# A helical minibinder against a DUF3846 protein

The starting design is a 63-residue minibinder that lays its second and third helices against a DUF3846 domain-containing protein from Microbacteriaceae. All structures and outcomes here are computed, and none comes from an experiment.

Target sequence: MVKSVVIPHDETRPPRLQEMPDIGAFQEAVDGWLEIIGVPGMGATLYVNEAAHRDFAPLNTRAMALTWLYAVDPMRHPLLFGDVVLSGDGNDGDVPEELVGDVFEASEFFIDVRAHAGRLWRETRAQFGTVFEAAVWCMLLTRSARPGVQFRIRPRVLSSN

Starting binder: MKKEKKYLEKLYKKGKISYKAYKKMKKNLKKLEKLGLSPKERWKFFKEFLFFDMRSYELKKKR

Predicted starting complex, target first:
């Protein structure tokens, strides 16, 4: 059993947490044969339908934006088409609990910005209801910002849990 | 944000976007203002966001 996050390409369908007993469960979740993409900065592995681009499956904005945050080079981050499954590193690795928290548990997210790594982070007042929305904005901010400007997502931790 | 609001309103009046999309984008403009970007950075992001939003709509499966 591998704990995974399934991110449908259809933004009207919510992500779900799913236990995967075998490779067939992954194939069923992406509706086809698997392409496997590592995201080492995330501690995660992506599973997608290997034929999704060829078959004109829609772009998975939420999965792309989320995994883009951990890309070494944003210009080289792969396009993700169709439904996407996130699991952990290595064989049989569970999806990281931080990701589970960001996707399913946190409800408030903010974006911090700094001009470069030597500066303090500036907290903005922009608030987002999902990690995916915040991730899309960070992706687009990075594309539109001057080189060296950095962005990060800060979830609001609820102490009442 | 006058420049961005004016452009968005023009798209709506020309029928390029629905009322629902227009209202959503107006909420996004308020959020964009809260990022504290320079006017040049704001305009650049706004154009990127519009292109991204329109492209995502077009790339959804068509009949």
């Amino acid at each position: 059993m591998v704990k995974s996050v399934v991110i449908p390409h259809d933004e009207t369908r919510p992500p779900r947490l799913q236990e995967m007993p075998d490779i067939g469960a992954f194939q069923e979740a992406v509706d086809g044969w698997l392409e496997i993409i590592g995201v080492p900065g995330m501690g995660a592995t992506l599973y997608v339908n290997e034929a999704a681009h060829r078959d004109f499956a829609p772009l998975n904005t939420r999965a792309m934006a989320l995994t883009w945050l951990y890309a070494v080079d944003p210009m080289r981050h792969p396009l993700l088409f169709g439904d996407v499954v996130l699991s952990g590193d290595g064989n049989d690795g569970d999806v990281p609990e931080e990701l589970v928290g960001d996707v399913f548990e946190a409800s408030e997210f903010f974006i911090d910005v700094r001009a470069h790594a030597g500066r303090l982070w500036r907290e903005t007042r922009a608030q987002f209801g999902t990690v995916f929305e915040a991730a899309v904005w960070c992706m687009l901010l990075t594309r539109s910002a001057r080189p060296g400007v950095q962005f990060r997502i800060r979830p609001r931790v609820l102490s009442s849990n | 944000m006058k420049k961005e609001k004016k452009y968005l309103e023009k798209l709506y009046k020309k029928g390029k976007i629905s009322y629902k999309a227009y209202k959503k984008m107006k909420k996004n403009l308020k959020k964009l203002e809260k990022l504290g970007l320079s006017p040049k950075e704001r305009w650049k992001f706004f154009k990127e966001f519009l292109f991204f939003d329109m492209r995502s709509y077009e790339l959804k499966k068509k009949r």

The binder's Asn28, Lys31, Leu32 and Leu35 on helix 2, with Phe45 and Phe49 on helix 3, surround target Trp137. Binder Phe52 rests on the same target helix, at Val136, Met139 and Leu140. Two salt bridges flank this nonpolar patch: binder Lys31 to target Glu133, and binder Glu48 to target Arg143.

Each step changes the parent, the best design so far, and is compared with it. Changes always refer to the binder.

## The surface around target Trp137

Step 1. What does Leu35Phe/Leu59Tyr do?

Prediction: The variant is predicted to bind far worse. Binder Leu35 normally sits among target Thr124, Ala126, Trp137 and Leu141. The binder now lies differently, with Phe35 near target Met64 and Trp68, and position 59 moved from target Leu59 to Tyr70 and its neighbours. The larger rings may not fit the original arrangement.

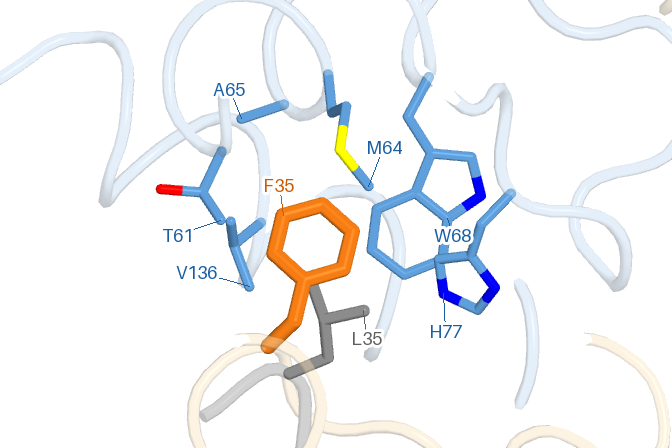
Leu35Phe near target Met64, Trp68 and Val136, with the parent overlaid on the variant's pose; the old side chain is gray, the new one orange and the target's residues blue. In every panel, a dashed line is a polar contact in that particular model; the description keeps to bonds found in a majority of the models.

Step 2. How does Lys31Phe/Lys44Asp fare?

Prediction: Much worse binding is expected, and the binder cannot be placed reliably. In the parent, Lys31 lies along target Phe128 and Trp137 while pairing with Glu133, and binder Lys44 touches target Ser144. Phenylalanine cannot supply the salt bridge, a plausible cost, though the charge reversal at 44 may contribute.

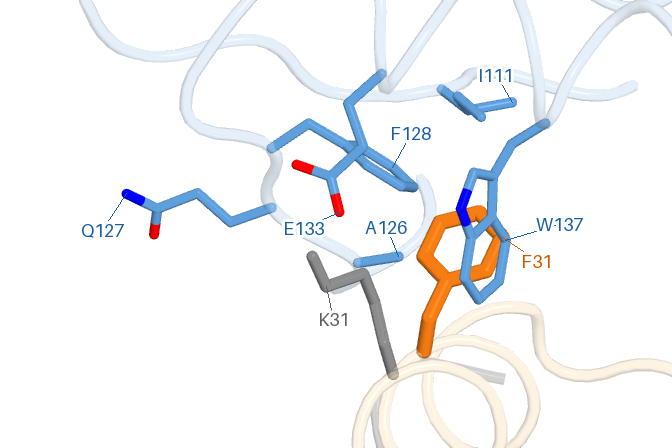
Lys31Phe overlaid on the parent's pose, beside target Phe128, Glu133 and Trp137.

Step 3. What follows from Leu35Phe/Phe45Leu/Leu59Met?

Prediction: This design is predicted to bind far worse, with no dependable placement. The parent's Leu35 and Phe45 reach target Trp137 and Leu141 from different helices. Swapping them preserves their combined bulk, which suggests that shape matters, although Leu59Met also alters a contact with target Leu59.

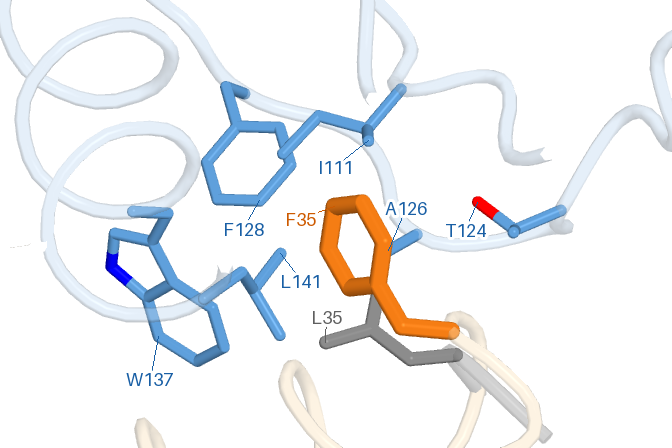
Leu35Phe overlaid on the parent's pose, among target Thr124, Ala126, Trp137 and Leu141.

Step 4. What is the effect of Glu48Asp/Phe52Met/Leu59Phe?

Prediction: Modelled binding is far worse, and the binder shifts position. Asp48 lacks the salt bridge to target Arg143, Met52 leaves the nonpolar patch for target His53 and Arg54, and Phe59 settles against target Tyr70 and Pro78. A shorter acid and a missing ring may both loosen the original hold.

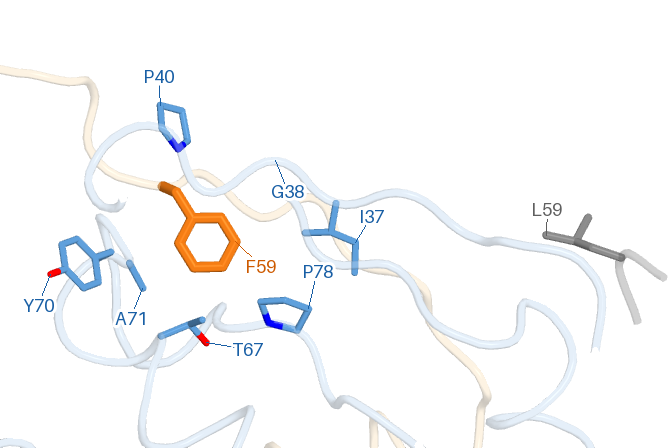
Leu59Phe near target Tyr70, Ala71 and Pro78, with the parent overlaid on the variant's pose.

Step 5. How does Leu32Phe/Glu48Tyr compare with the parent?

Prediction: It is expected to bind much worse, and its position is uncertain. The parent's Leu32 touches target Trp137, where a ring might crowd its neighbours. Tyrosine at 48 also removes the negative charge that complements target Arg143.

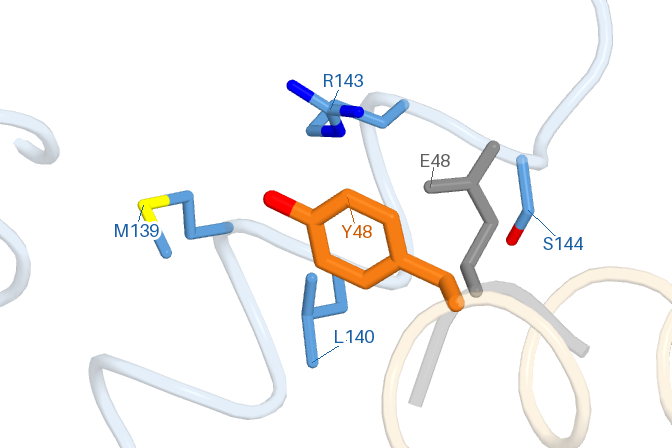
Glu48Tyr overlaid on the parent's pose, near target Leu140, Arg143 and Ser144.

Step 6. What happens with Lys34Leu/Phe49Val?

Prediction: Binding is predicted to be far worse, and no trustworthy complex emerges. Binder Lys34 hydrogen-bonds to target Arg125 through its backbone, which leucine could also do. Binder Phe49 covers target Trp137 and Leu140, so the short valine, a poor helix former too, seems the likelier cause.

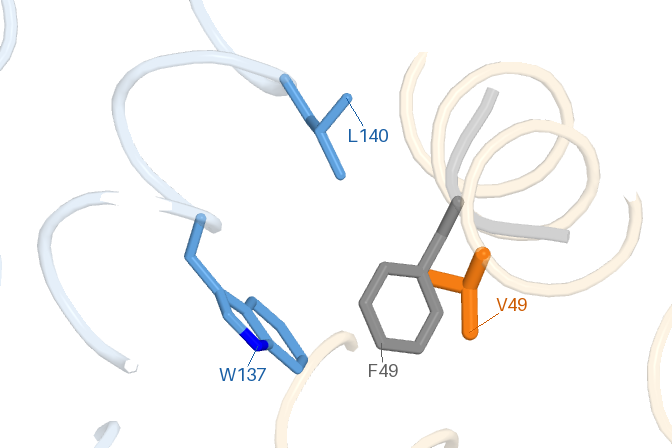
Phe49Val overlaid on the parent's pose, facing target Trp137 and Leu140.

Step 7. What comes of Leu32Trp/Phe45Ile?

Prediction: The variant is modelled to bind far worse, without a settled position. Both original residues touch target Trp137, and Phe45 also reaches target Leu140 and Leu141. Adding bulk at 32 while removing a flat ring at 45 probably spoils the fit.

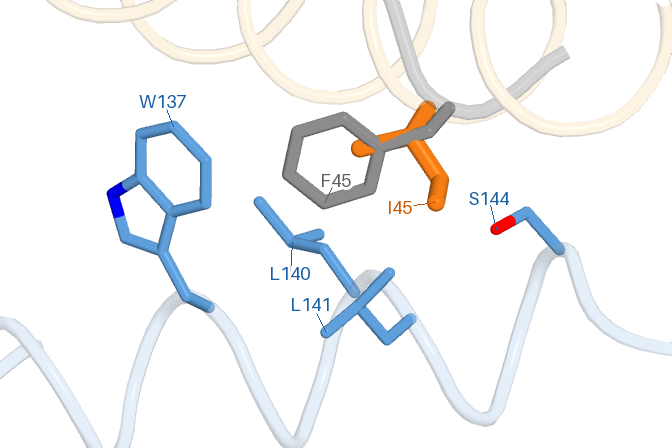
Phe45Ile overlaid on the parent's pose, beside target Trp137, Leu140 and Leu141.

## The stretch from target Leu140 to Leu79

Step 8. How does Leu35Ala/Phe45Tyr/Phe52Met fare?

Prediction: Far worse binding is predicted, leaving the new contacts unknown. All three parent residues cover the target helix between Val136 and Leu141. Alanine would leave a gap, tyrosine brings a hydroxyl to a nonpolar surface, and methionine gives up a ring. Any of these could be responsible.

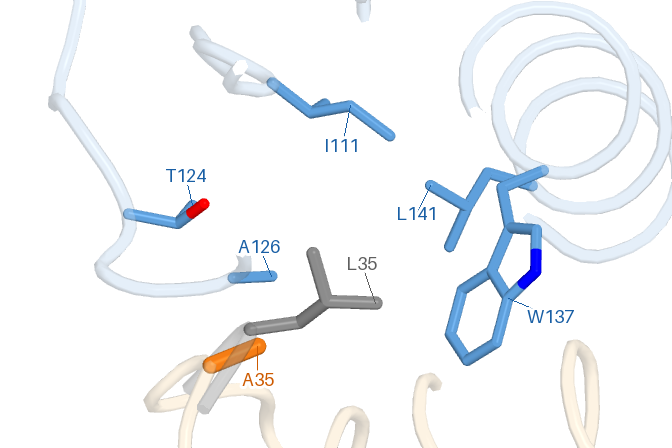
Leu35Ala overlaid on the parent's pose, among target Thr124, Ala126, Trp137 and Leu141.

Step 9. What does Phe52Tyr/Arg55Trp/Lys60Asn do?

Prediction: The design is predicted to bind better and becomes the parent. Tyr52 stays on target Val136, Met139 and Leu140, exchanging target Thr61 for Trp68. Arg55 had no lasting partner, whereas Trp55 lays its broad ring on target Leu79. Lys60 only grazed target Pro58, but Asn60 hydrogen-bonds to the backbone of target Leu59.

Elsewhere, binder Lys31 gains a hydrogen bond to the backbone of target Gln127, and binder Arg63 gains one to target His53. A fuller interface along helix 3 plausibly explains the gain, though no change can be credited alone.

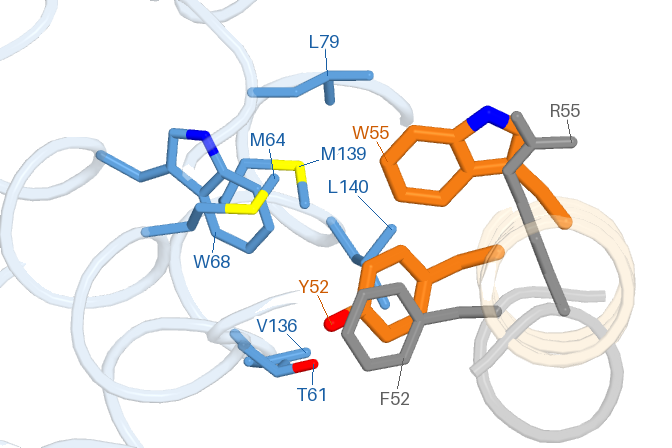
Phe52Tyr and Arg55Trp with target Trp68, Leu79, Val136, Met139 and Leu140.

## The target's Arg125 loop and nearby Leu141

Step 10. What is the effect of Leu32Ile/Lys34Leu?

Prediction: Expected binding is about the same, so the parent stays. Ile32 still touches target Trp137, and Leu34 keeps the backbone bond to target Arg125 and the contact with Ala126, although binder Lys44 slips off target Ser144. This tolerance at 34 strengthens the suspicion of Phe49Val in step 6.

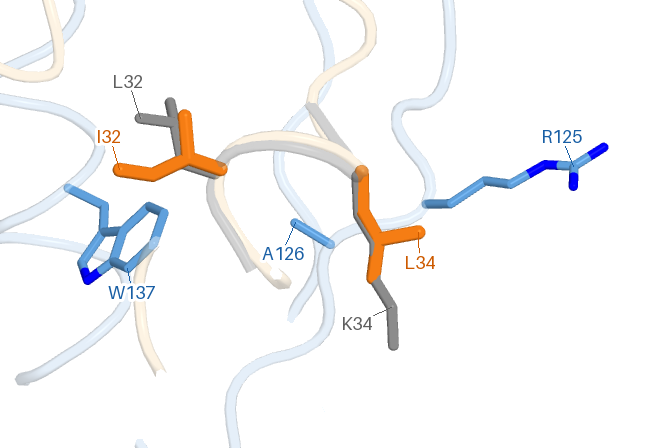
Lys34Leu and Leu32Ile against target Arg125, Ala126 and Trp137.

Step 11. What happens with Gly36Trp/Phe45Leu?

Prediction: The variant is predicted to bind much worse and finds no convincing position. Gly36 sits in a binder loop, just brushing target Arg122, and may allow a turn that tryptophan resists. Leucine at 45 also offers less surface to target Trp137, Leu140 and Leu141.

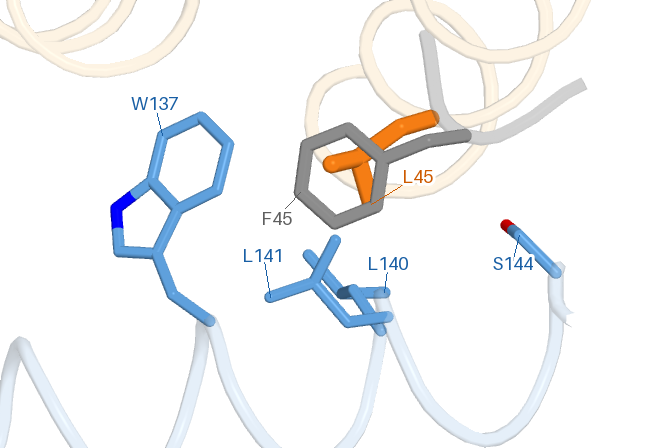
Phe45Leu beside target Trp137, Leu140, Leu141 and Ser144.

Step 12. How does Leu35Met/Phe45Leu/Arg63Leu compare?

Prediction: Computed binding is far worse. Met35 keeps its predecessor's partners and adds target Ile111, while Leu45 touches the same residues as Phe45. The visible loss is at the binder's tip: Arg63 hydrogen-bonds to target His53 and rests on Phe56, Pro58 and Phe81, whereas Leu63 merely skims target Phe56. That loss may matter, but a poorer fit at 35 or 45 remains possible.

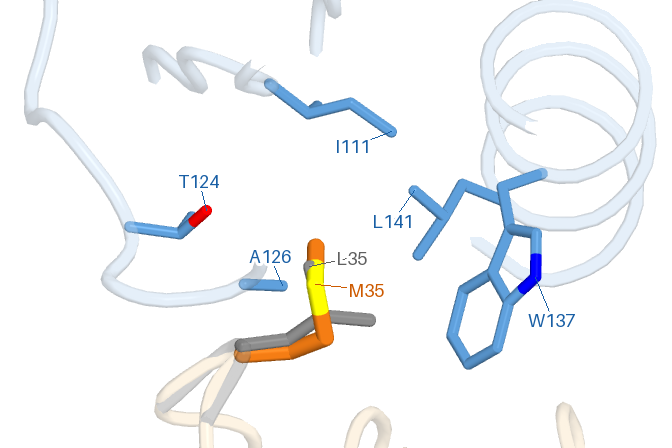
Leu35Met among target Ile111, Thr124, Ala126, Trp137 and Leu141.

## The target's Phe56 loop

Step 13. What follows from Ser56Val/Lys62Arg?

Prediction: Better binding is predicted, and both changes pass into the new parent. Binder Ser56 had no consistent contact, and Val56 only lightly meets target Leu59 and Thr61. Arg62, like the lysine before it, grazes target Phe56. Valine may suit a nearby leucine better than serine does, but these faint contacts do not really explain the gain.

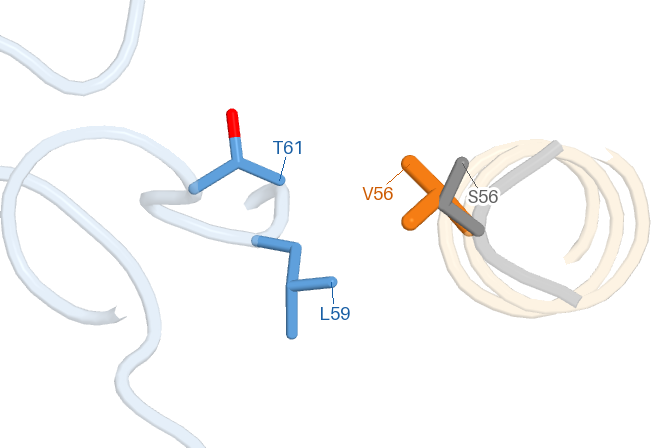
Ser56Val near target Leu59 and Thr61.

## Target Trp137 and its charged borders

Step 14. What does Ala21Thr/Asn28Asp/Lys34Leu do?

Prediction: This variant is expected to bind worse. Position 21 has no regular partner before or after, Asp28 remains on target Trp137, and Leu34 retains the backbone bond to target Arg125. Binder Arg63 loses touch with target Pro58, but the contacts at the changed positions offer no clear cause.

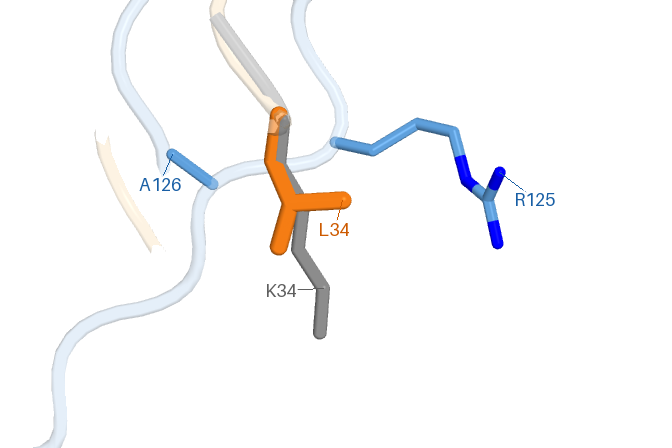
Lys34Leu alongside target Arg125 and Ala126.

Step 15. What comes of Phe45Tyr/Glu48Ile?

Prediction: The design is predicted to bind far worse, and its placement is unresolved. Tyrosine would add a polar group where Phe45 meets target Trp137, Leu140 and Leu141. Isoleucine cannot replace the salt bridge from Glu48 to target Arg143. Either could be costly.

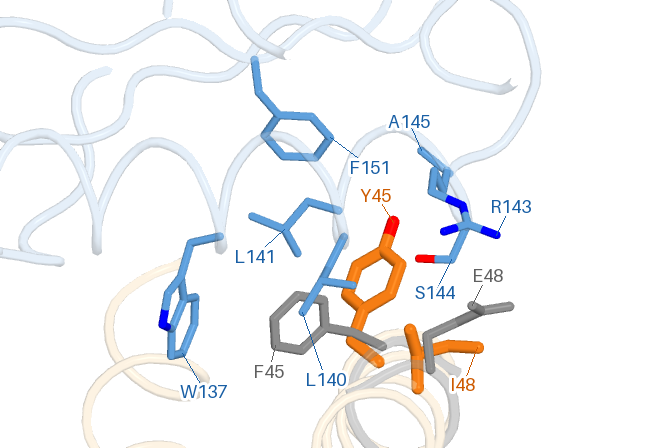
Phe45Tyr and Glu48Ile with target Trp137, Leu140, Leu141 and Arg143.

Step 16. How does Asn28Val/Leu35Thr/Lys44Glu fare?

Prediction: Modelled binding is worse. Val28 still meets target Trp137, but the smaller, more polar Thr35 hardly reaches target Thr124, Ala126 and Trp137, and loses Leu141. Glu44 only brushes target Ser144. Binder Tyr52 also loses target Met139, and binder Arg63 its bond to the backbone of target His53. An underfilled pocket at 35 is one reasonable explanation.

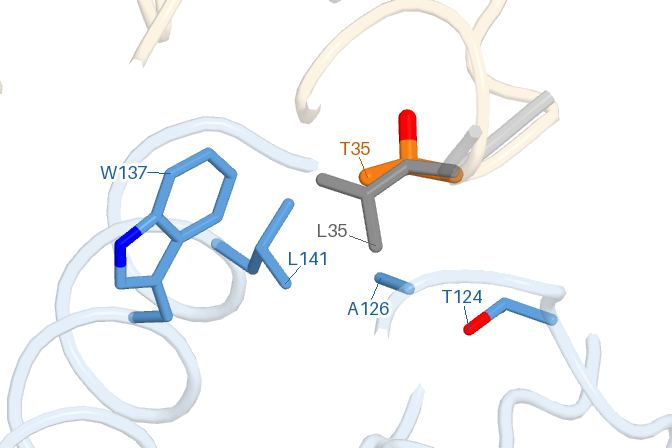
Leu35Thr among target Thr124, Ala126, Trp137 and Leu141.

Step 17. What is the effect of Asn28Asp/Phe49Met?

Prediction: Binding is predicted to be essentially unchanged, and the parent is kept. Asp28 stays on target Trp137, close to the like charge of Glu133. Met49 loses target Trp137 but holds Leu140. Its long, flexible side chain may fill space that valine could not in step 6.

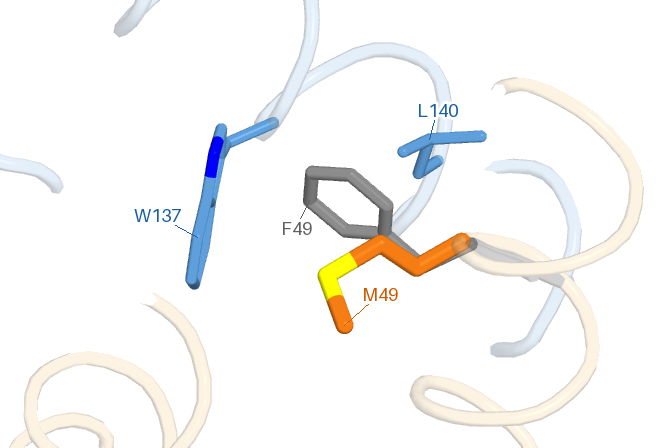
Phe49Met facing target Trp137 and Leu140.

Step 18. What happens with Lys34Glu/Leu35Lys?

Prediction: Much worse binding is expected, with no reliable bound arrangement. Lysine at 35 would push a charge into the space that leucine fills against target Trp137 and Leu141, and burying an unpaired charge is usually expensive. Glu34 could in principle keep the backbone bond to target Arg125, but its effect is not isolated.

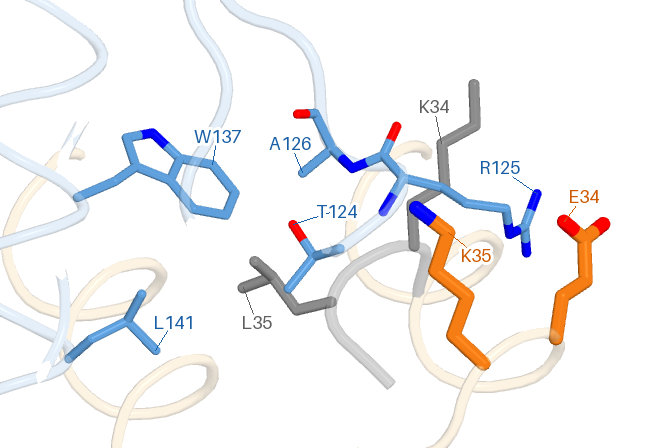
Leu35Lys and Lys34Glu overlaid on the parent's pose, near target Arg125, Trp137 and Leu141.

Step 19. What follows from Phe45His/Glu48Lys/Arg62Ala?

Prediction: The variant is predicted to bind far worse and cannot be positioned with confidence. Histidine makes the ring facing target Trp137 and Leu141 smaller and more polar, while Lys48 would repel target Arg143 where glutamate attracted it. Binder Arg62 scarcely meets target Phe56, so its loss seems a lesser factor.

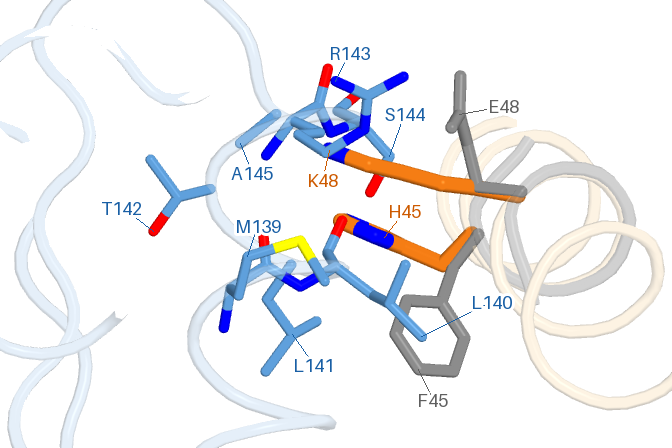
Phe45His and Glu48Lys overlaid on the parent's pose, near target Leu140, Leu141 and Arg143.

## The whole interface

The best design comes from step 13 and carries Phe52Tyr/Arg55Trp/Ser56Val/Lys60Asn/Lys62Arg. It is predicted to bind far better than the start, with a confidently modelled interface.

Final binder: MKKEKKYLEKLYKKGKISYKAYKKMKKNLKKLEKLGLSPKERWKFFKEFLFYDMWVYELNKRR

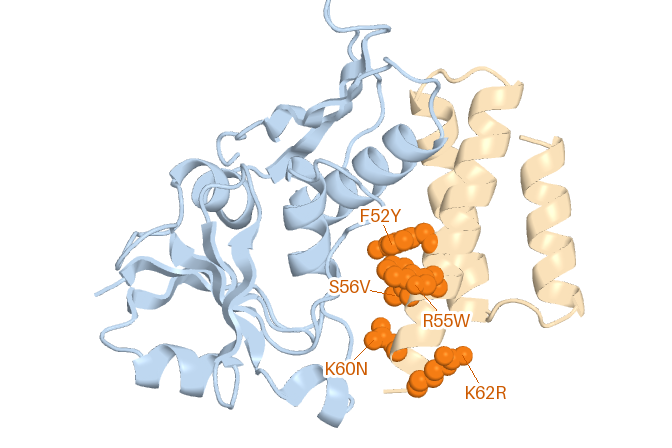
The final complex, with the target pale blue, the binder pale orange and the side chains that differ from the start as orange spheres.

The predictions favor a closely fitted nonpolar core around target Trp137, Leu140 and Leu141, with leucine at binder position 35 and phenylalanine at 45. At its edges they favor Lys31 opposite target Glu133 and Glu48 opposite target Arg143. Every variant altering one of these four positions fares worse, though always with other changes present.

There is some latitude nearby: isoleucine at 32, methionine at 49 and leucine at 34, whose hydrogen bond uses the backbone, each appear in a design that roughly matches its parent.

The predicted gains come from grouped changes in the later part of helix 3. The favored design has aromatic rings at 52 and 55 reaching target Trp68 and Leu79, a small nonpolar residue at 56, and hydrogen-bonding side chains at 60 and 63 facing the backbone of target Leu59 and target His53. The predictions argue against shrinking, enlarging or adding polarity to positions 35 and 45, breaking either salt bridge, or giving up the binder's terminal arginine.